The starting design is a nanobody that lies across a helical, largely acidic face of its target, an acyl carrier protein from Bacillales.

Target sequence: MDISQAVRLLLSNQGCGLLPVEEIQDGSLLYEIGFDSLRYMELVVLLEEQFAFEFQDDQLEISEATSVSDIIKTVQGSVQA

Starting nanobody: QVQLVESGGGLVQAGDSLRLSCAASGRTDDTYFMAWFRQAPGKEREFVAAIRLKGDKVYYADSVRGRFTISKDNAKNTVNLRMNSLKSEDTAIYYCAAVVRIREKDDSGQPRDYYWGQGTQVTVSS

Co-folded model of the target and the binder:
């Protein structure tokens, strides 16, 4: 399972999100698919556990512009570093 | 279910310290992490700090890193937030939150993973 699909699964109702995985698009903003800051913190913890890395402090807050693609890129960059 | 009760808020002057506590009760044995959030009037609720209940991992928002310390007392099922060097910008209602890891199989549609306290007011005057 590639990183992108694994991240989308965690963002879905199979993970900590509200929507089925097939409704999670890379261009979707996290707030559009139902994330608030507490749900985002759960996502952070799940990603750190699954991919064995640590988010930086400035990545712990969700913004209006945070997208699914941003999360995927963050995880991809951390695993390859 | 999990009930969360915050305490320790108050009115202080800039530069002072406060210690907030969050007591968790009910079915807490599957609680995954606990967190503090805050909300100033007219603003959205924002993340402050979090702690995993297993292990030593703590998380801080940039705005409070170095000034606030989150800790846990597993024997009392409490999480504490020590706030040093308080600024007027820290004025807010502080909410304790808990996330329970285990999902219900039937997925009852409730926000089953998330619990919030009622909040405690912190006011920092200059």
């Amino acid at each position: 399972m590639d990183i992108s699909q694994a991240v989308r699964l965690l963002l879905s109702n199979q993970g900590c999100g509200l929507l089925p995985v097939e409704e999670i698009q890379d261009g979707s903003l996290l707030y559009e698919i139902g994330f608030d800051s507490l749900r985002y913190m759960e996502l952070v913890v799940l990603l750190e556990e699954q991919f064995a890395f640590e988010f930086q402090d400035d990545q712990l807050e969700i913004s209006e512009a945070t997208s699914v693609s941003d999360i995927i890129k963050t995880v991809q960059g951390s695993v390859q570093a | 279910q999990v009930q969360l009760v915050e305490s320790g808020g108050g009115l202080v002057q800039a530069g002072d310290s406060l210690r907030l506590s969050c007591a968790a009760s009910g079915r807490t044995d599957d609680t995954y992490f606990m967190a503090w959030f805050r909300q100033a009037p007219g603003k959205e609720r924002e993340f402050v700090a979090a702690i995993r209940l297993k292990g030593d991992k703590v998380y801080y928002a940039d705005s409070v890193r170095g000034r606030f310390t989150i800790s846990k007392d597993n024997a009392k099922n409490t999480v504490n937030l020590r706030m040093n060097s308080l600024k007027s910008e820290d004025t807010a209602i502080y909410y304790c939150a808990a996330v329970v890891r285990i999902r219900e199989k039937d997925d009852s549609g409730q926000p089953r993973d998330y619990y919030w306290g009622q909040g405690t007011q912190v006011t920092v005057s200059s």

Structures and binding outcomes here are all predictions, with no measured affinities behind them. Numbering runs sequentially along each chain, without an antibody scheme.

The binder's Phe33, Phe37, Phe47, Tyr59, Val99 and Tyr114 cover a hydrophobic patch formed by the target's Leu38, Met41, Val45 and Leu60. Around it, the binder's Arg52, Lys57, Arg65 and Arg101 form salt bridges with acidic side chains. Each candidate makes swaps in the current lead, initially this design, and is compared with it.

Is the Arg101→Ser/Arg103→Lys candidate predicted to hold the target as well as before? Yes, about as well, so the lead stays. In CDR3, Ser101 gives up the salt bridge to the target's Glu49, while position 103 makes no lasting contact either way. That bridge appears dispensable.

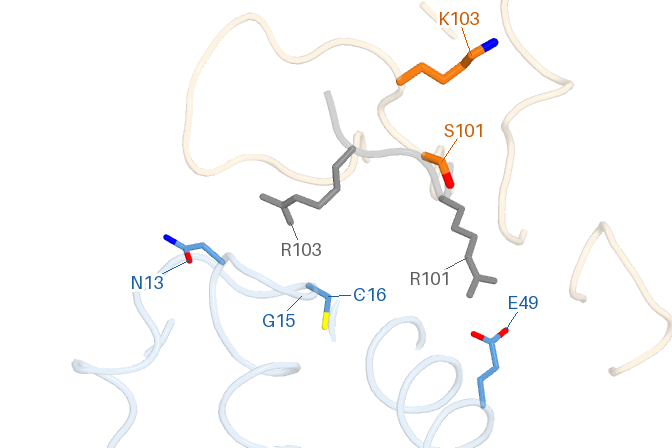
Arg101→Ser/Arg103→Lys near the target's Cys16 and Glu49, with old side chains gray, new ones orange and target residues blue. In every panel, a dashed line is a polar contact in that particular model; the text counts only contacts that most of the models share.

Does Phe33→Trp/Arg101→Lys/Tyr114→Arg cost any predicted binding? Yes, a great deal, and no reliable pose emerges. In CDR1, Phe33 had nestled among the target's Leu38, Met41, Glu42 and Val45, where tryptophan may be too bulky. Arginine at 114 would also bring positive charge toward the target's Arg39. No single swap can be blamed.

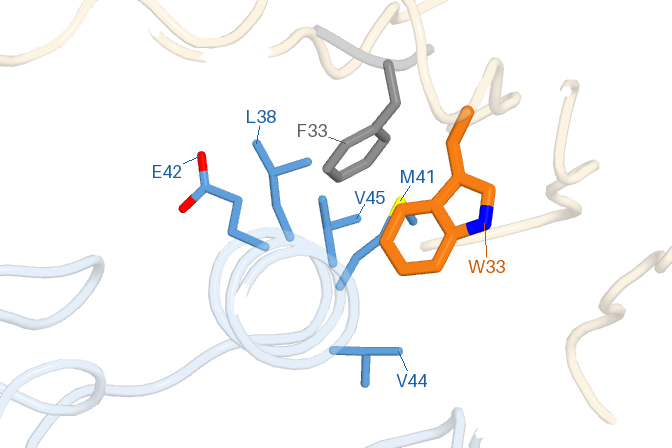
Phe33→Trp beside the target's Leu38, Met41, Glu42 and Val45.

Does Tyr59→Thr/Val99→Thr/Asp113→Tyr grip more tightly in the model? Seemingly not; it fares far worse, with no trustworthy placement. In CDR2, Tyr59 had spanned the target's Met41, Val45 and Leu60 and hydrogen-bonded to Glu48, a reach threonine lacks. The binder's Thr99 would put a hydroxyl by the target's greasy Leu38. Any relief from removing the binder's Asp113 near the target's Glu42 seems outweighed.

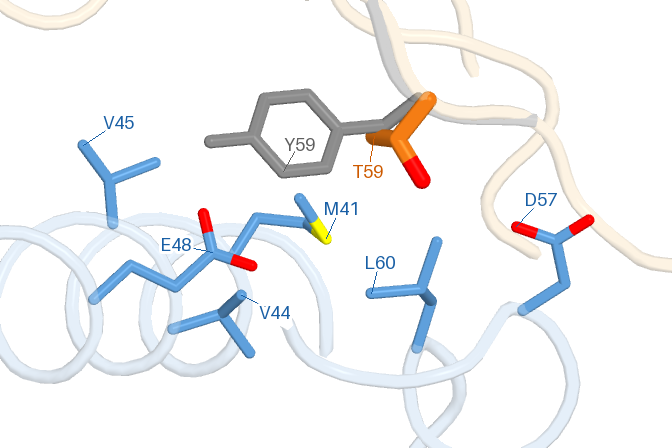
Tyr59→Thr overlaid on the earlier pose, near the target's Met41, Val45, Glu48 and Leu60.

Is Tyr59→Phe/Arg101→Glu expected to hold on as well as the lead? No, less well. Phe59 still touches the target's Met41 and Leu60, but has no hydroxyl to offer Glu48. The pose shifts, and the salt bridges from binder positions 57 and 101 disappear. Since the latter seemed dispensable earlier, the missing hydroxyl is a plausible cause.

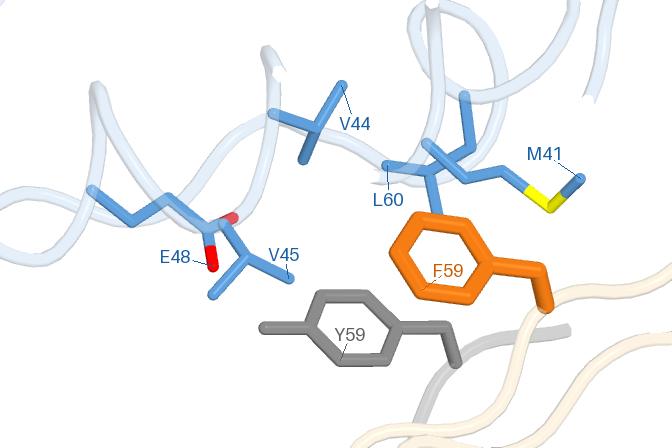
Tyr59→Phe among the target's Met41, Val44, Glu48 and Leu60.

Does Lys57→Tyr/Tyr59→Asn give up predicted binding? No, binding roughly holds, and the lead is unchanged. The nanobody docks differently, however. Asn59 loses steady contact, while Tyr57 trades a salt bridge with the target's Glu54 for packing against Asp57 and Leu60 and a backbone hydrogen bond. The new ring may compensate for the lost one.

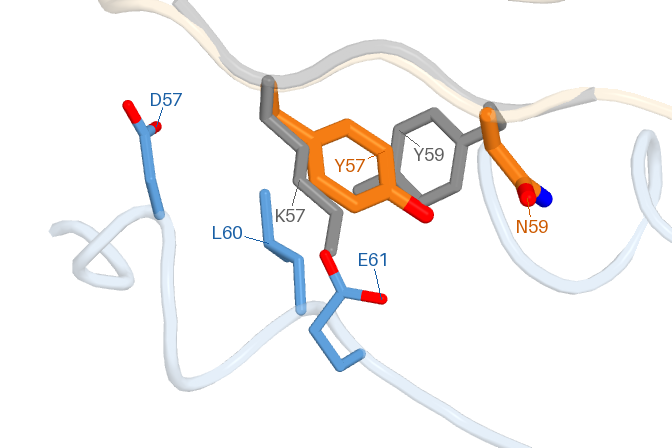
Lys57→Tyr/Tyr59→Asn near the target's Asp57, Leu60 and Glu61, with the old binder overlaid on the new pose.

Is Ala50→Pro/Tyr114→Phe predicted to bind more tightly? Seemingly not; it is far weaker and finds no convincing pose. Tyr114 had hydrogen-bonded to the target's Arg39, Glu42 and Cys16 backbone, which a phenylalanine side chain cannot do. Ala50 only grazed the target's Met41, but proline could distort the start of CDR2, so either swap may be responsible.

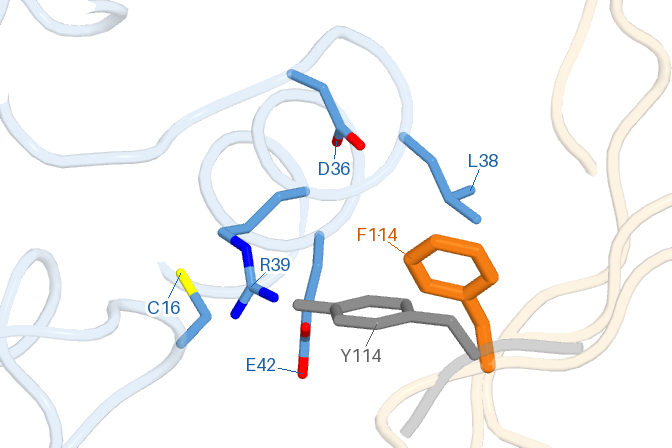
Tyr114→Phe overlaid on the earlier pose, beside the target's Cys16, Arg39 and Glu42.

Does Phe33→Leu/Arg52→Lys/Lys57→Asn keep its modelled hold? Yes, and improves it, becoming the current lead. Leu33 retains the target's Met41 and Val45 but leaves Leu38 and Glu42. Lys52 keeps the salt bridge to the target's Glu49 but not Glu48, and Asn57 drops the one to Glu54. These thinner contacts do not explain the gain, though smaller side chains may fit more comfortably.

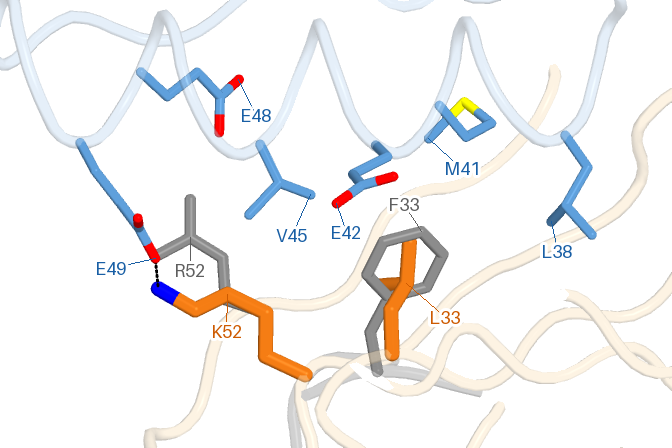
Phe33→Leu/Arg52→Lys facing the target's Met41, Val45, Glu48 and Glu49.

Is there a predicted cost to Tyr32→Ile/Leu33→Met/Tyr114→Arg? Yes, a large one. In a shifted pose, Ile32 loses the target's Glu42 and Met33 loses Val45. Arg114 pairs with the target's Asp36, but abandons tyrosine's packing against Leu38 and sits near the like-charged Arg39. One salt bridge seems poor compensation.

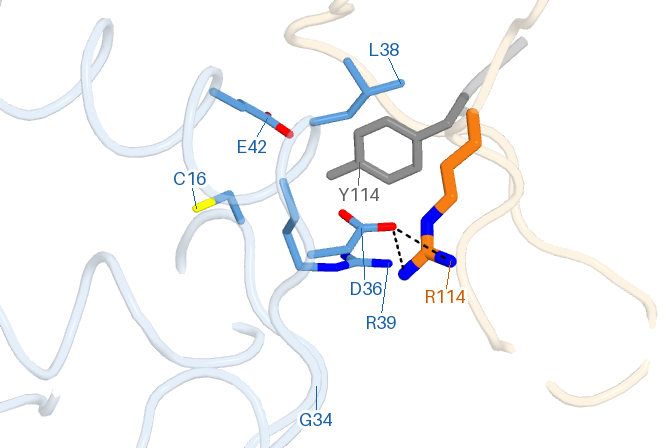
Tyr114→Arg near the target's Asp36, Leu38 and Arg39.

Does Lys52→Arg/Ile102→Glu tighten the computed grip? Seemingly not; it loosens. Arg52 still lies against the target's Val45 but pairs with Glu48 instead of Glu49, which the binder's Arg101 takes over. Position 102 has no stable contact before or after. The contacts leave the loss unexplained, although extra negative charge may suit this acidic target poorly.

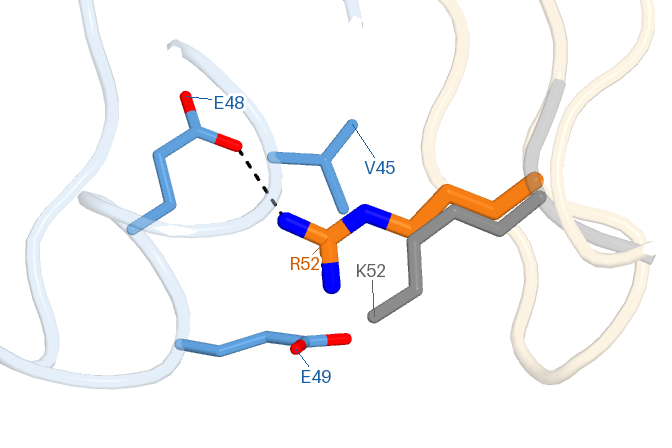
Lys52→Arg beside the target's Val45, Glu48 and Glu49.

Is Tyr32→His/Arg112→Tyr predicted to hold on as well as before? Yes, and better, so it takes the lead. His32 keeps tyrosine's packing against the target's Glu42 and Val45, adds Leu46, and hydrogen-bonds to Glu42 and Glu49, as its compact polar ring is well suited to do. In CDR3, Tyr112 exchanges arginine's salt bridge with the target's Glu42 for packing against Gly15 and Leu46. Either or both may help.

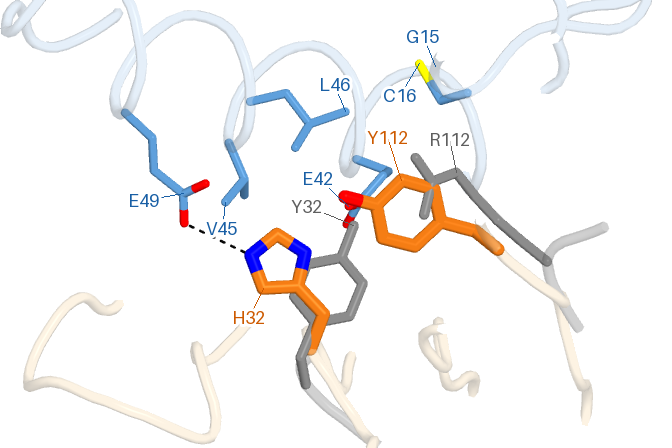
Tyr32→His/Arg112→Tyr near the target's Gly15, Glu42, Leu46 and Glu49.

Does Tyr59→Leu/Tyr112→Asn sacrifice modelled binding? Yes, heavily. The pose shifts, and Leu59 moves toward the target's Ser37 and Glu61, keeping Met41 but leaving Val45, Glu48 and Leu60. Asn112 merely brushes the target, and the binder's His32 loses the target's Glu42. Removing both rings probably leaves the site poorly covered.

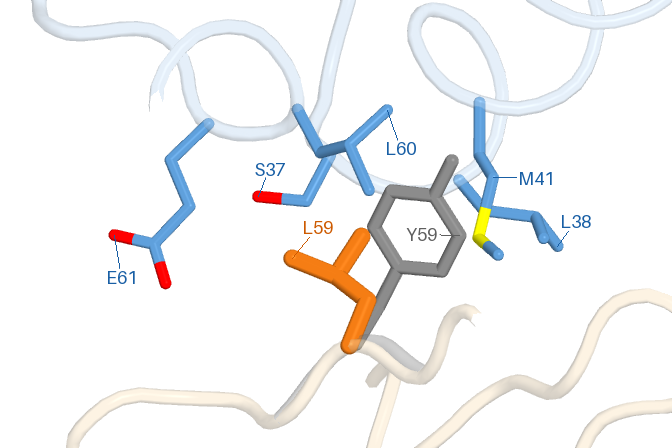
Tyr59→Leu near the target's Ser37, Met41 and Glu61, with the old binder overlaid on the new pose.

Is Asn57→Lys/Tyr114→Asp expected to cling more tightly? Seemingly not; its grip is similar and the lead stands. Lys57 bridges to the target's Glu48 and Glu54, where asparagine made no steady contact. Asp114 loses the hydrogen bond to the target's Cys16 backbone and approaches the like-charged Asp36, but pairs with Arg39. Gains and losses may cancel.

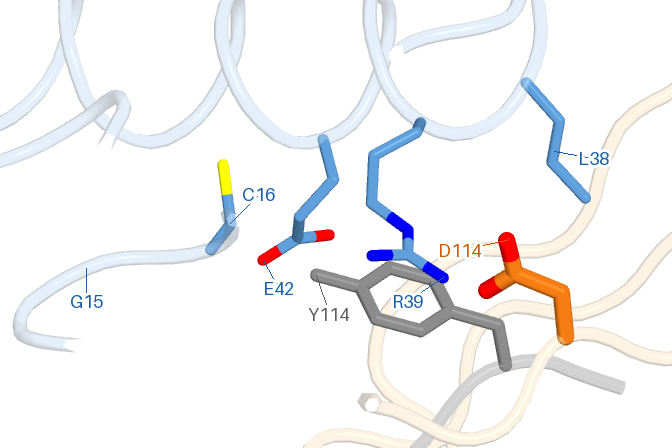
Tyr114→Asp beside the target's Cys16, Leu38 and Arg39.

Does Arg101→Glu/Tyr114→Asp preserve the predicted hold? Yes, about equally, leaving the lead in place. Neither residue at 101 engages the target steadily. Asp114 again touches the target's Leu38 and pairs with Arg39, now without Lys57 in the binder, suggesting that aspartate is an adequate substitute here.

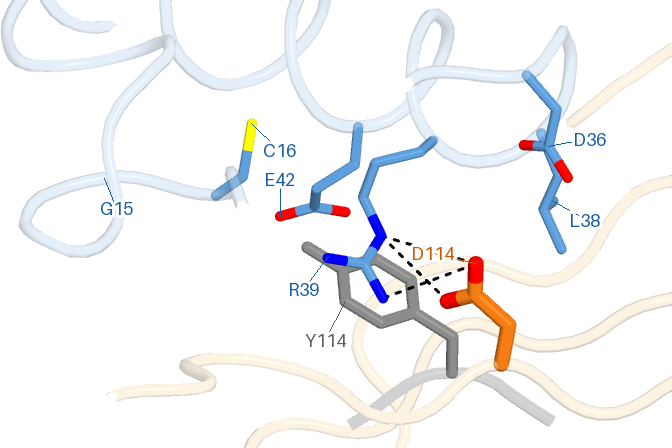
Tyr114→Asp near the target's Asp36, Leu38 and Arg39.

Does Gly109→Asp/Tyr114→Arg cost anything in computed binding? Yes, binding weakens. Position 109 only skims the target's Asn13 either way. Arg114 bridges to the target's Glu42 but loses the Cys16 backbone bond and crowds Arg39, while the binder's His32 lets go of that glutamate. Charge repulsion would fit all the arginine candidates at 114, though none isolates it.

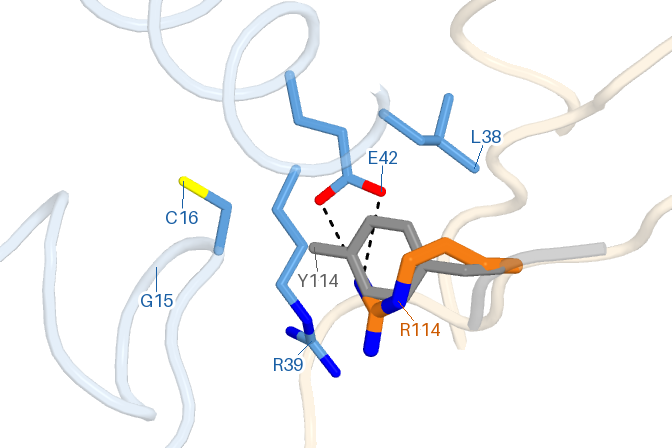
Tyr114→Arg beside the target's Leu38, Arg39 and Glu42.

Does Tyr59→Arg/Ala98→Thr strengthen the predicted grip? Seemingly not; it loosens greatly. Arg59 bridges to the target's Glu48 and Asp57 and hydrogen-bonds to the Phe55 backbone, but no longer covers Met41 and Val45. Position 98 hardly reaches the target's Leu38 in either form. Charge pairing apparently cannot replace the ring's hydrophobic packing.

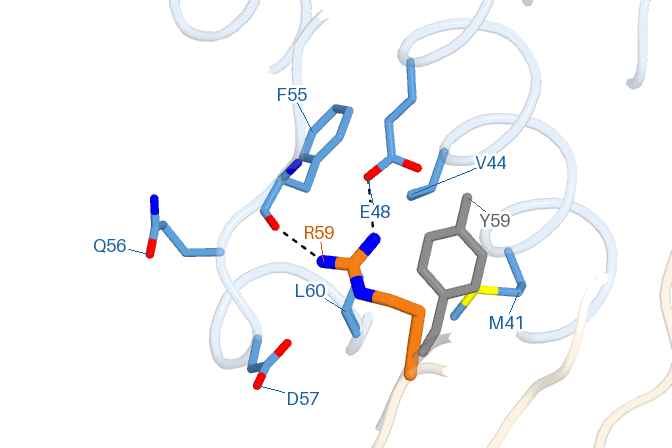
Tyr59→Arg near the target's Met41, Glu48, Phe55 and Asp57.

Is Asn57→Lys/Pro111→Thr modelled to hold on as well as the lead? Yes, better still, and it is carried forward. Lys57 again bridges to the target's Glu48 and Glu54. Where proline rested against the target's Gln14 and Gly15, Thr111, which has a backbone NH and a hydroxyl, hydrogen-bonds to the backbone of Asn13 and Gln14. The binder's Gln110 also engages the target's Leu18. Lys57 brought no net gain earlier, which hints at Thr111, but neither is tested alone.

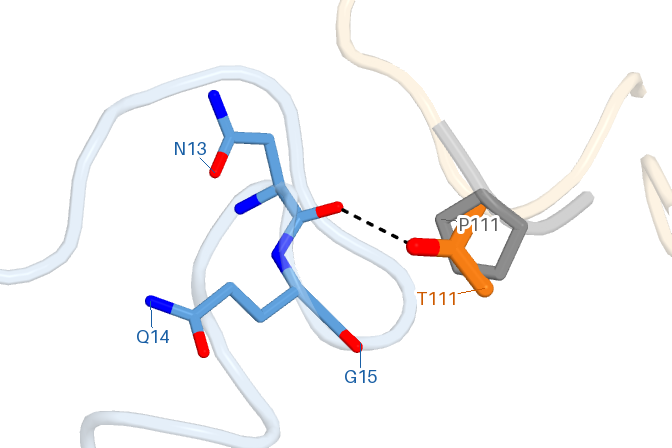
Pro111→Thr beside the target's Asn13, Gln14 and Gly15.

Does Gly109→Ala/Tyr112→Arg/Tyr114→Ile carry a predicted penalty? Yes, a severe one. Ala109 loses a faint contact with the target's Asn13. Arg112 bonds to the target's Glu42 and Cys16 backbone, but leaves Gly15 and Leu46 and nears Arg39. Ile114 retains the target's Leu38 but has no polar group for the Cys16 backbone. Losing both tyrosines probably matters most.

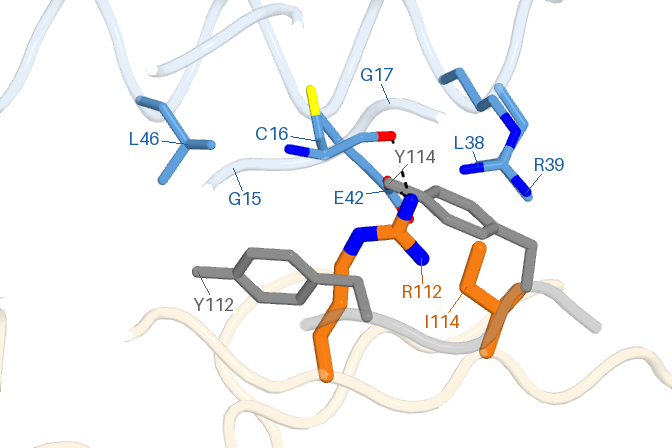
Tyr112→Arg/Tyr114→Ile near the target's Cys16, Arg39, Glu42 and Leu46.

The best design overall is the lead established by Asn57→Lys/Pro111→Thr, predicted to bind far better than the start, with a confidently modelled interface. Its net swaps are Tyr32→His/Phe33→Leu/Arg52→Lys/Pro111→Thr/Arg112→Tyr.

Final nanobody: QVQLVESGGGLVQAGDSLRLSCAASGRTDDTHLMAWFRQAPGKEREFVAAIKLKGDKVYYADSVRGRFTISKDNAKNTVNLRMNSLKSEDTAIYYCAAVVRIREKDDSGQTYDYYWGQGTQVTVSS

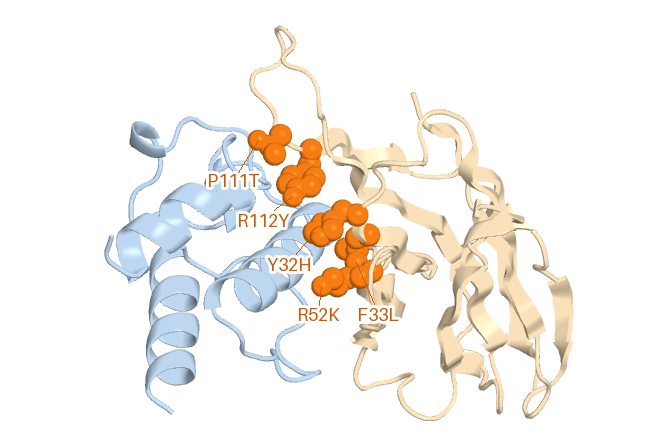
The final complex, with the target pale blue, the binder pale orange and side chains that differ from the start as orange spheres.

The predictions favor hydrophobic cover over the target's Leu38, Met41, Val45 and Leu60, supplied by the binder's Leu33, Phe37, Phe47, Tyr59, Val99 and Trp116. Tyrosine suits position 59 because it both packs and hydrogen-bonds; its removal is tolerated only alongside Tyr57, in another pose. At the acidic rim, they favor the binder's His32 for hydrogen bonding and Lys52, Lys57 and Arg65 for salt bridges.

In CDR3, they favor a hydrogen-bond donor such as threonine at 111, an aromatic ring at 112, and tyrosine at 114, with aspartate an acceptable alternative. Position 101 appears forgiving. They discourage arginine or purely nonpolar side chains at 114, near the target's Arg39, and trading the tyrosines at 59 or 112 for extra salt bridges. Because every candidate combines swaps, these preferences remain inferences.